The starting design is a 71-residue minibinder against an archaeal NYN domain-containing protein. Every structure and outcome here is a computer prediction, and none comes from a binding experiment.

Target sequence: MSNRAAVFIDGAYLTKILDVDFGKPKIDLARFSDILCSDYERLRTYYYNCMPYQSCPPTEEERRRFASMDKFVYTLRKLPRFEVKLGRLGCVGGEFIQKRVDIALAADLVRLSCGRMIQKAVIVTGDSDFLPAIEAAKEAGVLVTLYYSQSSIHDELLSAVDESAVMDQELISQVTR

Starting binder sequence: QRYFSSAVMKAIMYLVKRLGDLVADDPEAQEQVEKFYRAFKRLFKKNGGKPSYEEVIALLDAFSAFLEKIQ

Predicted starting complex, target first:
Amino acid sequence: MSNRAAVFIDGAYLTKILDVDFGKPKIDLARFSDILCSDYERLRTYYYNCMPYQSCPPTEEERRRFASMDKFVYTLRKLPRFEVKLGRLGCVGGEFIQKRVDIALAADLVRLSCGRMIQKAVIVTGDSDFLPAIEAAKEAGVLVTLYYSQSSIHDELLSAVDESAVMDQELISQVTR
Amino acid sequence: QRYFSSAVMKAIMYLVKRLGDLVADDPEAQEQVEKFYRAFKRLFKKNGGKPSYEEVIALLDAFSAFLEKIQ
């Protein structure tokens, strides 16, 4: 088993890009993941996000958003070779919970790369906070491919990865339901 | 296999320090992050700065499990 890839999806980033750039399409994330792996066998997709904010007590709109996300996550967890890692945004400090989720992504990238479980890491994010983990993956011999949108990307991240591709309308159309 | 690169050690120490900043208002989490910081720092000094691959991965696994426990 010499050509396996893992996909690491910054869920908040992907949602933002789909919302802002592509008109909030409904995406088949399993098909998306398989396309992103190209000719590599997909070991697993890791999806990272936070549950939507809820005040104390939550408003009716907040409850509806939470229930919708909960149903979406339930569906994702049923997909083969999908793992969902969630932070919860409670009444306190949602920013810190989101950043903990980002640390979980980076830690998983380092762990899988150094564990020699994958030969390719496909990352969907625009945040330069992942630079140290990317350098570690590359030094462990893992090919790092970035998928991003031109509307939200740090140049330092583009310079750090081995390969990059823009999420454009052609790609999104292939995976829209 | 015998060597972990400086980039890997740098990445791990960055993640541990970053988490410490993010849980500054949670004393229980802070205590655990400090324990991980000291453990990784000690580990990276072992054997002339060439820690075993297996020891680093085991500690990183424990760190990842801790991340899953905290919200």

The binder lays its first and third helices against a mostly helical face of the target. From the first helix, Val8, Ala11, Ile12, Leu15 and Leu19 cover a nonpolar strip that includes the target's Ile103, Ala106, Ala107, Val110, Cys114, Pro132 and Ala136. The third helix adds Ile57, Leu60, Phe63 and Leu67. Around them, the binder's Arg18, Asp61 and Glu68 form salt bridges with the target's Asp129, Arg111 and Lys85, respectively. All mutations are in the binder, and the residues it is described as touching belong to the target.

## Trial 1: positions 8, 11 and 18

Val8 goes to Lys, Ala11 to Val and Arg18 to Asn. Val8 rests against the target's Cys114 and Ala136, and Ala11 against Pro132. Arg18 pairs with Asp129, touches Ile103 and lies near the similarly charged Lys99.

Predicted binding is far weaker than for the starting design. The binder can no longer be placed reliably, so there are no new contacts to read. A charge in the nonpolar site at position 8 and the lost salt bridge are both plausible causes. The starting design stays.

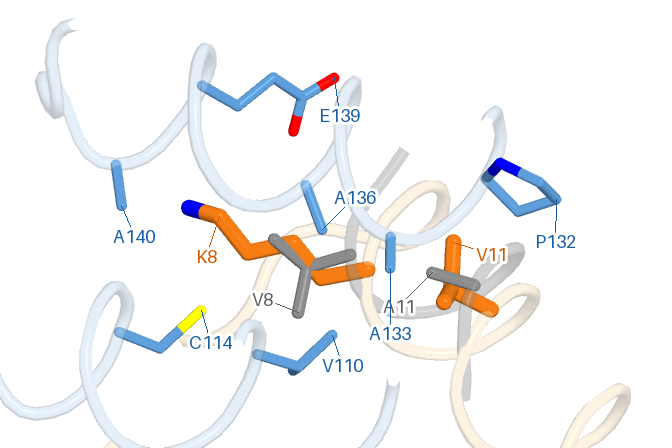
Val8 to Lys and Ala11 to Val near the target's Cys114, Pro132 and Ala136, with old side chains gray, new ones orange and target residues blue. Throughout, dashed lines are the polar contacts of just the one model drawn; the text follows the consensus of the predictions, so the two can differ.

## Trial 2: positions 7 and 19

The mutations are Ala7 to Val and Leu19 to Val. Ala7 lies against the target's Glu135 and Glu139, and Leu19 against Ile103.

The predicted effect is negative, and neither is kept. Both valines retain those partners, but the binder's Ser5 loses its hydrogen bond to Glu139, while its Phe63 and Leu67 come away from Ala107 and Ala104. Valine branches close to the backbone and suits helices less well, so it may disturb how the helices sit.

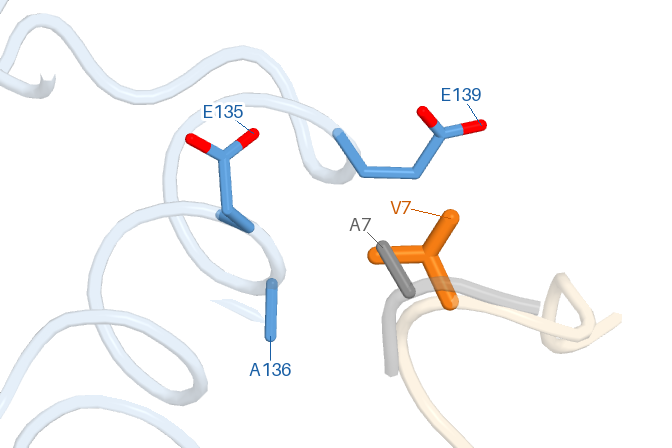
Ala7 to Val beside the target's Glu135, Ala136 and Glu139.

## Trial 3: positions 11 and 18

This trial changes Ala11 to Met and Arg18 to Glu. Ala11 touches the target's Pro132, and Arg18 makes the salt bridge with Asp129.

Binding is predicted to be weaker, so both are dropped. Met11 reaches Ala133 as well as Pro132, but the binder's Tyr14 loses Pro132, and Glu18 only grazes Lys99 and Ile103. A new hydrogen bond from the binder's Ser64 to Asp108 does not compensate. Replacing the partner of Asp129 with another acid is a likely cost, though methionine's bulk may contribute.

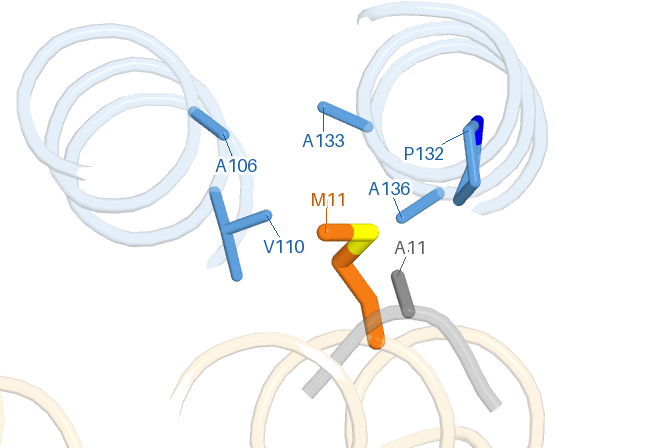
Ala11 to Met near the target's Pro132, Ala133 and Ala136.

## Trial 4: positions 60 and 70

In the third helix, Leu60 goes to Glu and Ile70 to Tyr. Leu60 sits against the target's Val110 and Arg111, whereas Ile70 just brushes Arg100.

The predicted effect is strongly negative, and the starting design remains the best design so far. No dependable bound arrangement emerges. Although glutamate could in principle pair with Arg111, it probably puts a charge where Val110 needs nonpolar cover. The tyrosine's share cannot be separated.

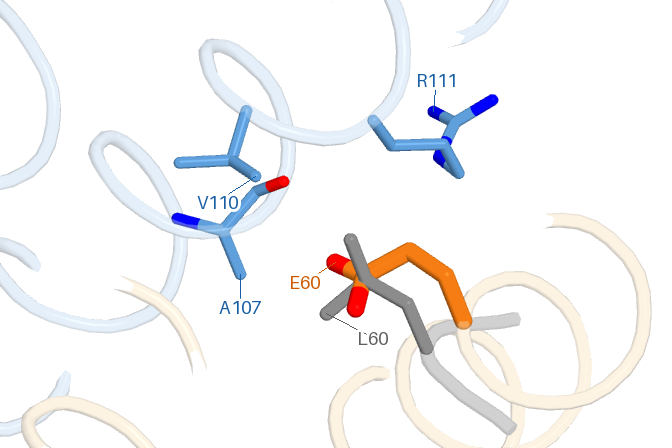
Leu60 to Glu by the target's Ala107, Val110 and Arg111.

## Trial 5: positions 18 and 19

Arg18 to Pro is combined with Leu19 to Ala. Both original residues touch the target's Ile103, and Arg18 also pairs with Asp129.

Predicted binding weakens, and the pair is discarded. Both new residues are nearly out of reach of the target, the salt bridge is gone, and the binder's Phe63 and Leu67 again lose Ala107 and Ala104. Less cover for Ile103 probably hurts, and proline, which cannot donate a backbone hydrogen bond, may also distort the helix.

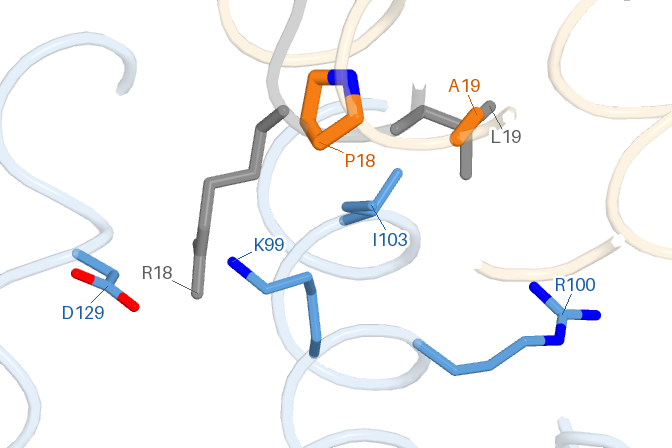
Arg18 to Pro and Leu19 to Ala near the target's Lys99, Ile103 and Asp129.

## Trial 6: positions 19, 67 and 71

Here the mutations are Leu19 to Ile, Leu67 to Lys and Gln71 to Arg. Both leucines touch the target's Ile103, and Leu67 also covers Ala104. The terminal Gln71 makes only glancing contact with Gly87, Arg88 and Arg100.

Predicted binding is much weaker, and none is carried forward. The binder's position becomes too uncertain to describe. Adding positive charges near the target's Arg88 and Arg100, one of them in place of a nonpolar contact, is a reasonable explanation.

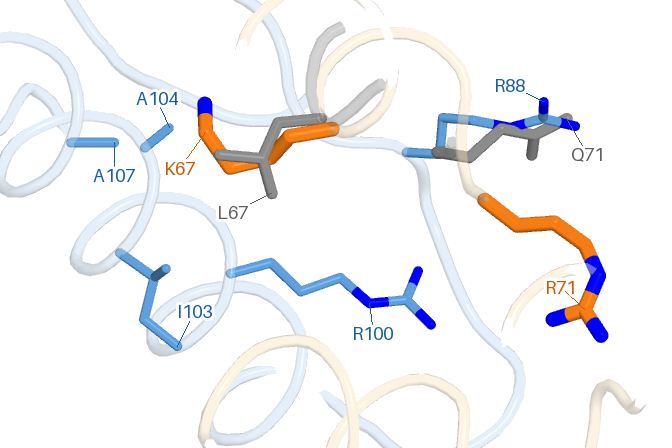
Gln71 to Arg and Leu67 to Lys near the target's Arg88, Arg100, Ile103 and Ala104.

## Trial 7: positions 61 and 67

Asp61 goes to Leu and Leu67 to Arg. Asp61 forms the salt bridge with the target's Arg111, and Leu67 covers Ile103 and Ala104.

The predicted effect is large and negative, leaving the starting design in place. Leu61 touches Arg111 but cannot pair with its charge, and Arg67 only skims Arg100 and Ala104. The binder's Leu22 loses Lys99, its Phe63 loses Ala107, and its Glu68 ends up near the acidic Asp108. Together with trial 6, this suggests that a positive charge suits position 67 poorly, though the lost salt bridge may matter too.

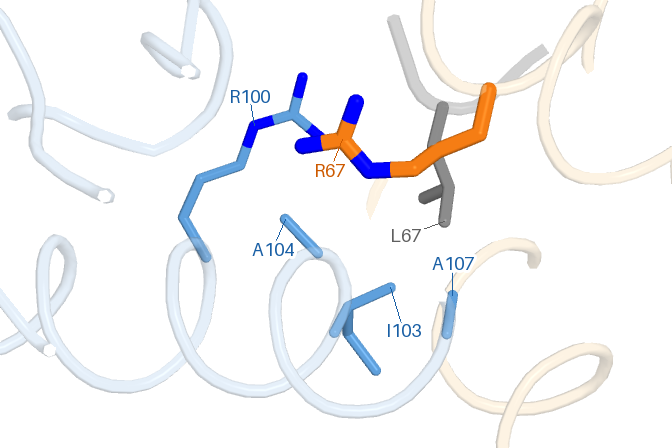
Leu67 to Arg beside the target's Arg100, Ile103 and Ala104.

## Trial 8: positions 26 and 68

The changes are Asp26 to Glu and Glu68 to Asn. Asp26, in a loop, has no consistent partner on the target. Glu68 lies against Lys85 and forms a salt bridge with it.

Predicted binding is stronger, and this becomes the best design so far. Glu26 forms a salt bridge with Arg100, which the binder's Leu19 now also touches. Asn68 stays against Lys85 without the charge pairing, and the binder's Arg2 comes near the positive Arg116. Glutamate's extra methylene probably supplies reach that aspartate lacks, although either mutation could be responsible for the gain.

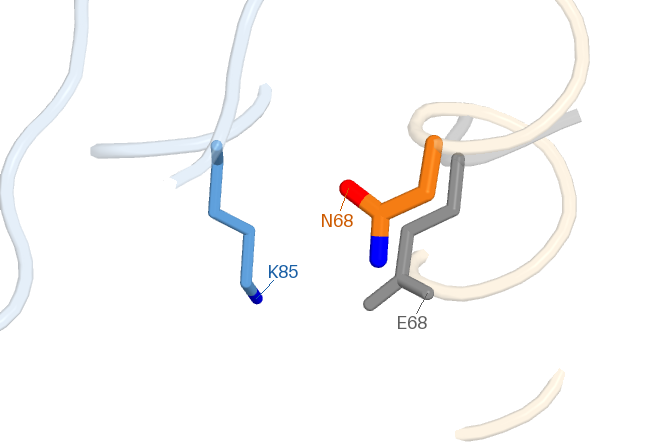
Glu68 to Asn next to the target's Lys85.

## Trial 9: positions 64 and 67

Ser64 goes to Ile and Leu67 to Ile. Ser64 hardly engages the target's Ala107, Asp108 and Arg111, while Leu67 rests on Ile103 and Ala104.

The predicted effect is strongly positive, and both mutations join the best design so far. Ile64 fits against Ala107 and Arg111, and Ile67 keeps Ala104. The binder's Ile57 and Asp61 also close in on Arg111, while its Val8 and Ile57 leave Cys114 and its Leu19 loosens from Arg100. Isoleucine likely fills space that serine leaves open, using the arginine's hydrocarbon stem as a nonpolar surface. Neither mutation is tested alone.

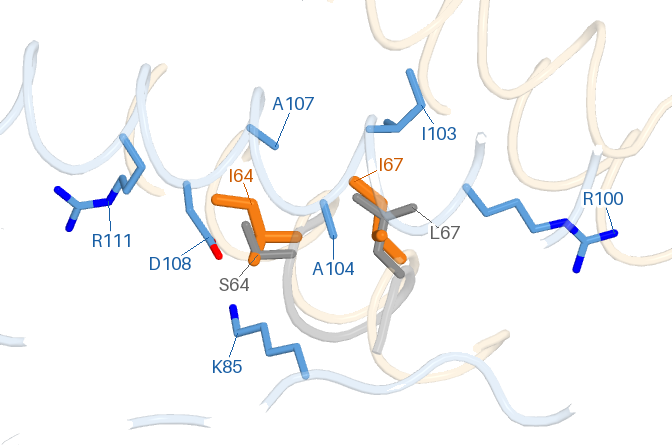
Leu67 to Ile and Ser64 to Ile along the target's Ala104, Ala107 and Arg111.

## Trial 10: positions 19 and 22

Next come Leu19 to Phe and Leu22 to Glu. Leu19 now only brushes the target's Arg100 and Ile103, and Leu22 lies along Lys99 and Arg100.

Binding is predicted to be weaker than for the trial 9 design, which stays. Phe19 makes fuller contact with Arg100 and Ile103, and Glu22 adds backbone-involving hydrogen bonds with Lys99 and Arg100. The binder's Gln71 shifts from Arg100 and Val101 to Leu86. These contacts do not clearly explain the decline, though partly burying glutamate may cost more than its bonds repay.

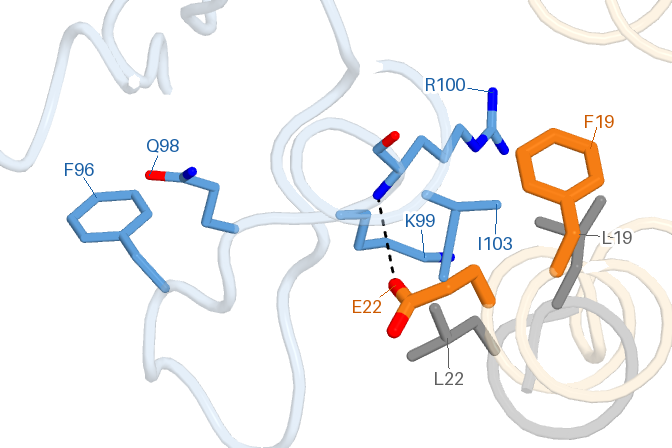
Leu22 to Glu and Leu19 to Phe around the target's Lys99, Arg100 and Ile103.

## Trial 11: positions 2 and 11

Arg2 to Leu accompanies Ala11 to Val. Arg2 touches the target's Arg116 despite their shared charge, and Ala11 touches Pro132.

Predicted binding is essentially unchanged, and neither is adopted. Leu2 keeps Arg116 without the repulsion, and Val11 adds Ala136. The binder's Val8 gains Cys114 and Glu139, and its Tyr53 hydrogen bonds to the Gly115 backbone, but its Ser5 and Ala7 lose Glu139. Gains and losses appear to cancel. Valine seems tolerated at position 11, which points to the other mutations in trial 1.

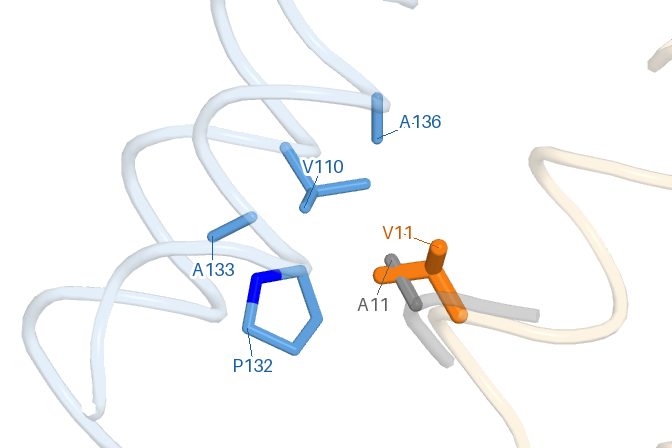
Ala11 to Val near the target's Val110, Pro132 and Ala136.

## Trial 12: positions 19 and 23

Leu19 goes to Lys and Val23 to Met. Leu19 is in light contact with the target's Arg100 and Ile103, and Val23 sits against Arg100.

The predicted effect is negative, so the trial 9 design stands. Lys19 touches Ile103, but Met23 finds no lasting partner. The binder's Val8 regains Cys114, while its Gln71 loses Arg100 and Val101. Thinner contact around Arg100, with a new positive charge nearby, may account for the result.

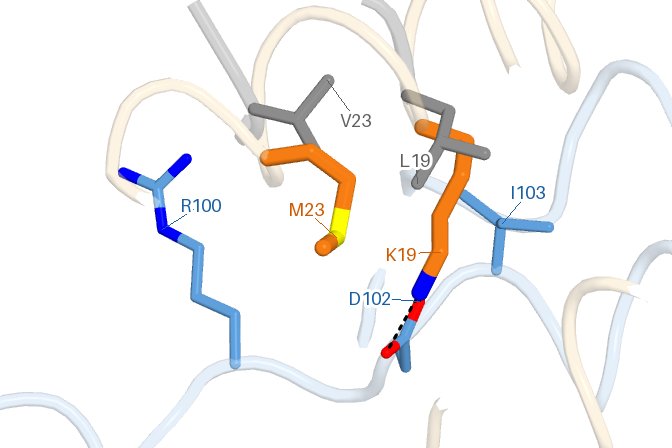
Leu19 to Lys and Val23 to Met near the target's Arg100 and Ile103.

## Trial 13: positions 22 and 60

The mutations are Leu22 to Phe and Leu60 to Phe. Leu22 touches the target's Lys99 and Arg100, and Leu60 touches Arg111.

The predicted effect is about neutral, and the leucines are retained. Phe22 extends to Phe96 and Ile103, and Phe60 to Ala107 and Val110. The binder's Val8 and Leu19 also gain contact, but its Arg18 leaves Ile103 and its Arg2 leaves Arg116. Both sites seem to accept a ring, yet the wider contact brings no net advantage.

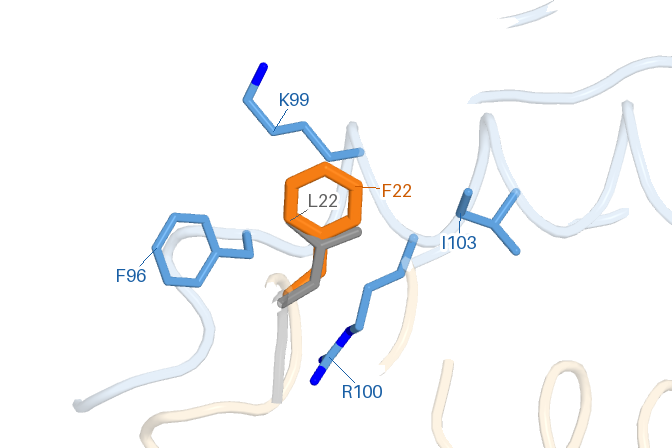
Leu22 to Phe among the target's Phe96, Lys99, Arg100 and Ile103.

## Trial 14: positions 15 and 22

This trial changes Leu15 to Trp and Leu22 to Trp. Leu15 rests on the target's Ala106 and Ala107, and Leu22 on Lys99 and Arg100.

Predicted binding is far weaker, and both are set aside. Trp15 touches Ile103, Ala106 and Val110 but no longer Ala107. Trp22 meets Phe96, Lys99 and Ile103 and makes a backbone hydrogen bond with Arg100, while the binder's Arg18 loses Ile103. The contacts alone do not explain so large a drop. Tryptophan may be too bulky, particularly against the small alanines facing position 15.

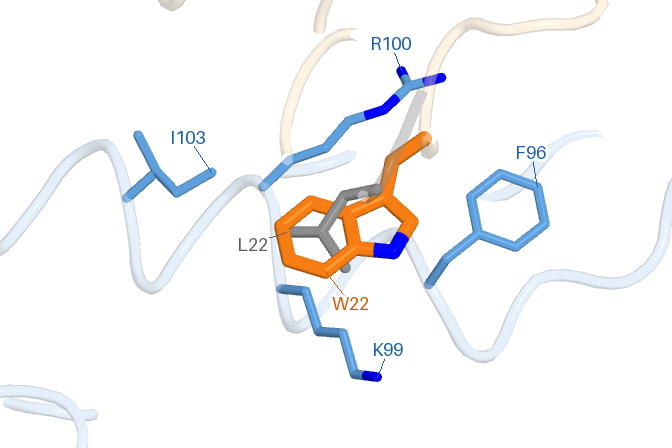
Leu22 to Trp by the target's Phe96, Lys99, Arg100 and Ile103.

## Trial 15: positions 8, 15 and 71

Val8 goes to Ala, Leu15 to Ile and Gln71 to Leu. Val8 touches the target's Ala136, Leu15 touches Ala106 and Ala107, and Gln71 lies against Gly87, Arg100 and Val101.

The predicted effect is positive, and all three are kept. Ala8 only grazes Cys114 and Ala136, and Ile15 holds the same alanines. Leu71 nestles among Lys85, Leu86, Arg100 and Val101, and its backbone hydrogen bonds to that of Arg88. The binder's Asn68 gains a hydrogen bond to Lys85 and its Leu19 settles on Ile103, while its Ser5 and Arg18 lose contact with Glu139 and Ile103, respectively. A better anchored C-terminus is a plausible reason, though no trial isolates it.

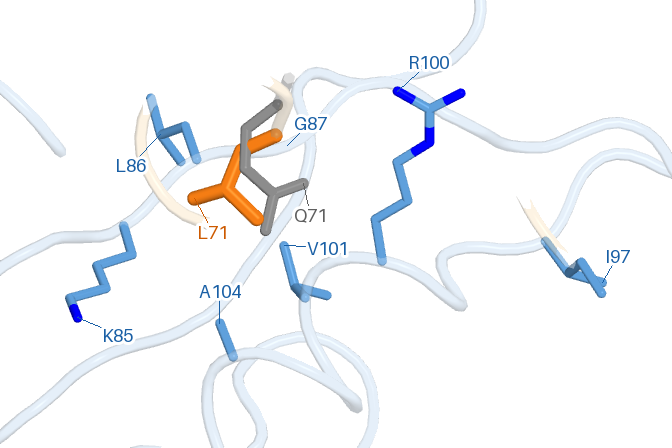
Gln71 to Leu among the target's Lys85, Leu86, Arg100 and Val101.

## The final design

The trial 15 design is the best overall, with far stronger predicted binding than the start and a confidently modelled interface. It carries Val8 to Ala, Leu15 to Ile, Asp26 to Glu, Ser64 to Ile, Leu67 to Ile, Glu68 to Asn and Gln71 to Leu.

Final binder sequence: QRYFSSAAMKAIMYIVKRLGDLVADEPEAQEQVEKFYRAFKRLFKKNGGKPSYEEVIALLDAFIAFINKIL

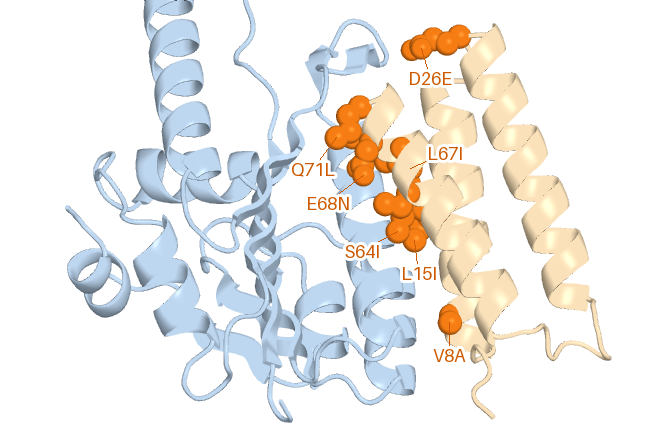
The whole final complex, with the target pale blue, the binder pale orange and the side chains that differ from the start as orange spheres.

## What this target wants

The predictions favor medium-sized nonpolar side chains along the target's helix from Ile103 to Arg111, supplied by the binder's Ile12, Ile15, Leu19, Leu22, Leu60, Ile64 and Ile67. They also favor Leu71 by the target's Leu86 and Val101, and small residues at binder positions 7, 8 and 11. Around this core, the favored design pairs its Arg18 with Asp129, Glu26 with Arg100 and Asp61 with Arg111, while its Asn68 hydrogen bonds to Lys85.

The predictions disfavor designs with a charge at binder positions 8, 19, 22, 60 or 67, arginine at 71, or tryptophan at both 15 and 22. Every design that replaces Arg18, Leu19 or Asp61 also has weaker predicted binding, while phenylalanine at 22 and 60 is merely tolerated. Because mutations always come in groups, these preferences are inferences about individual positions.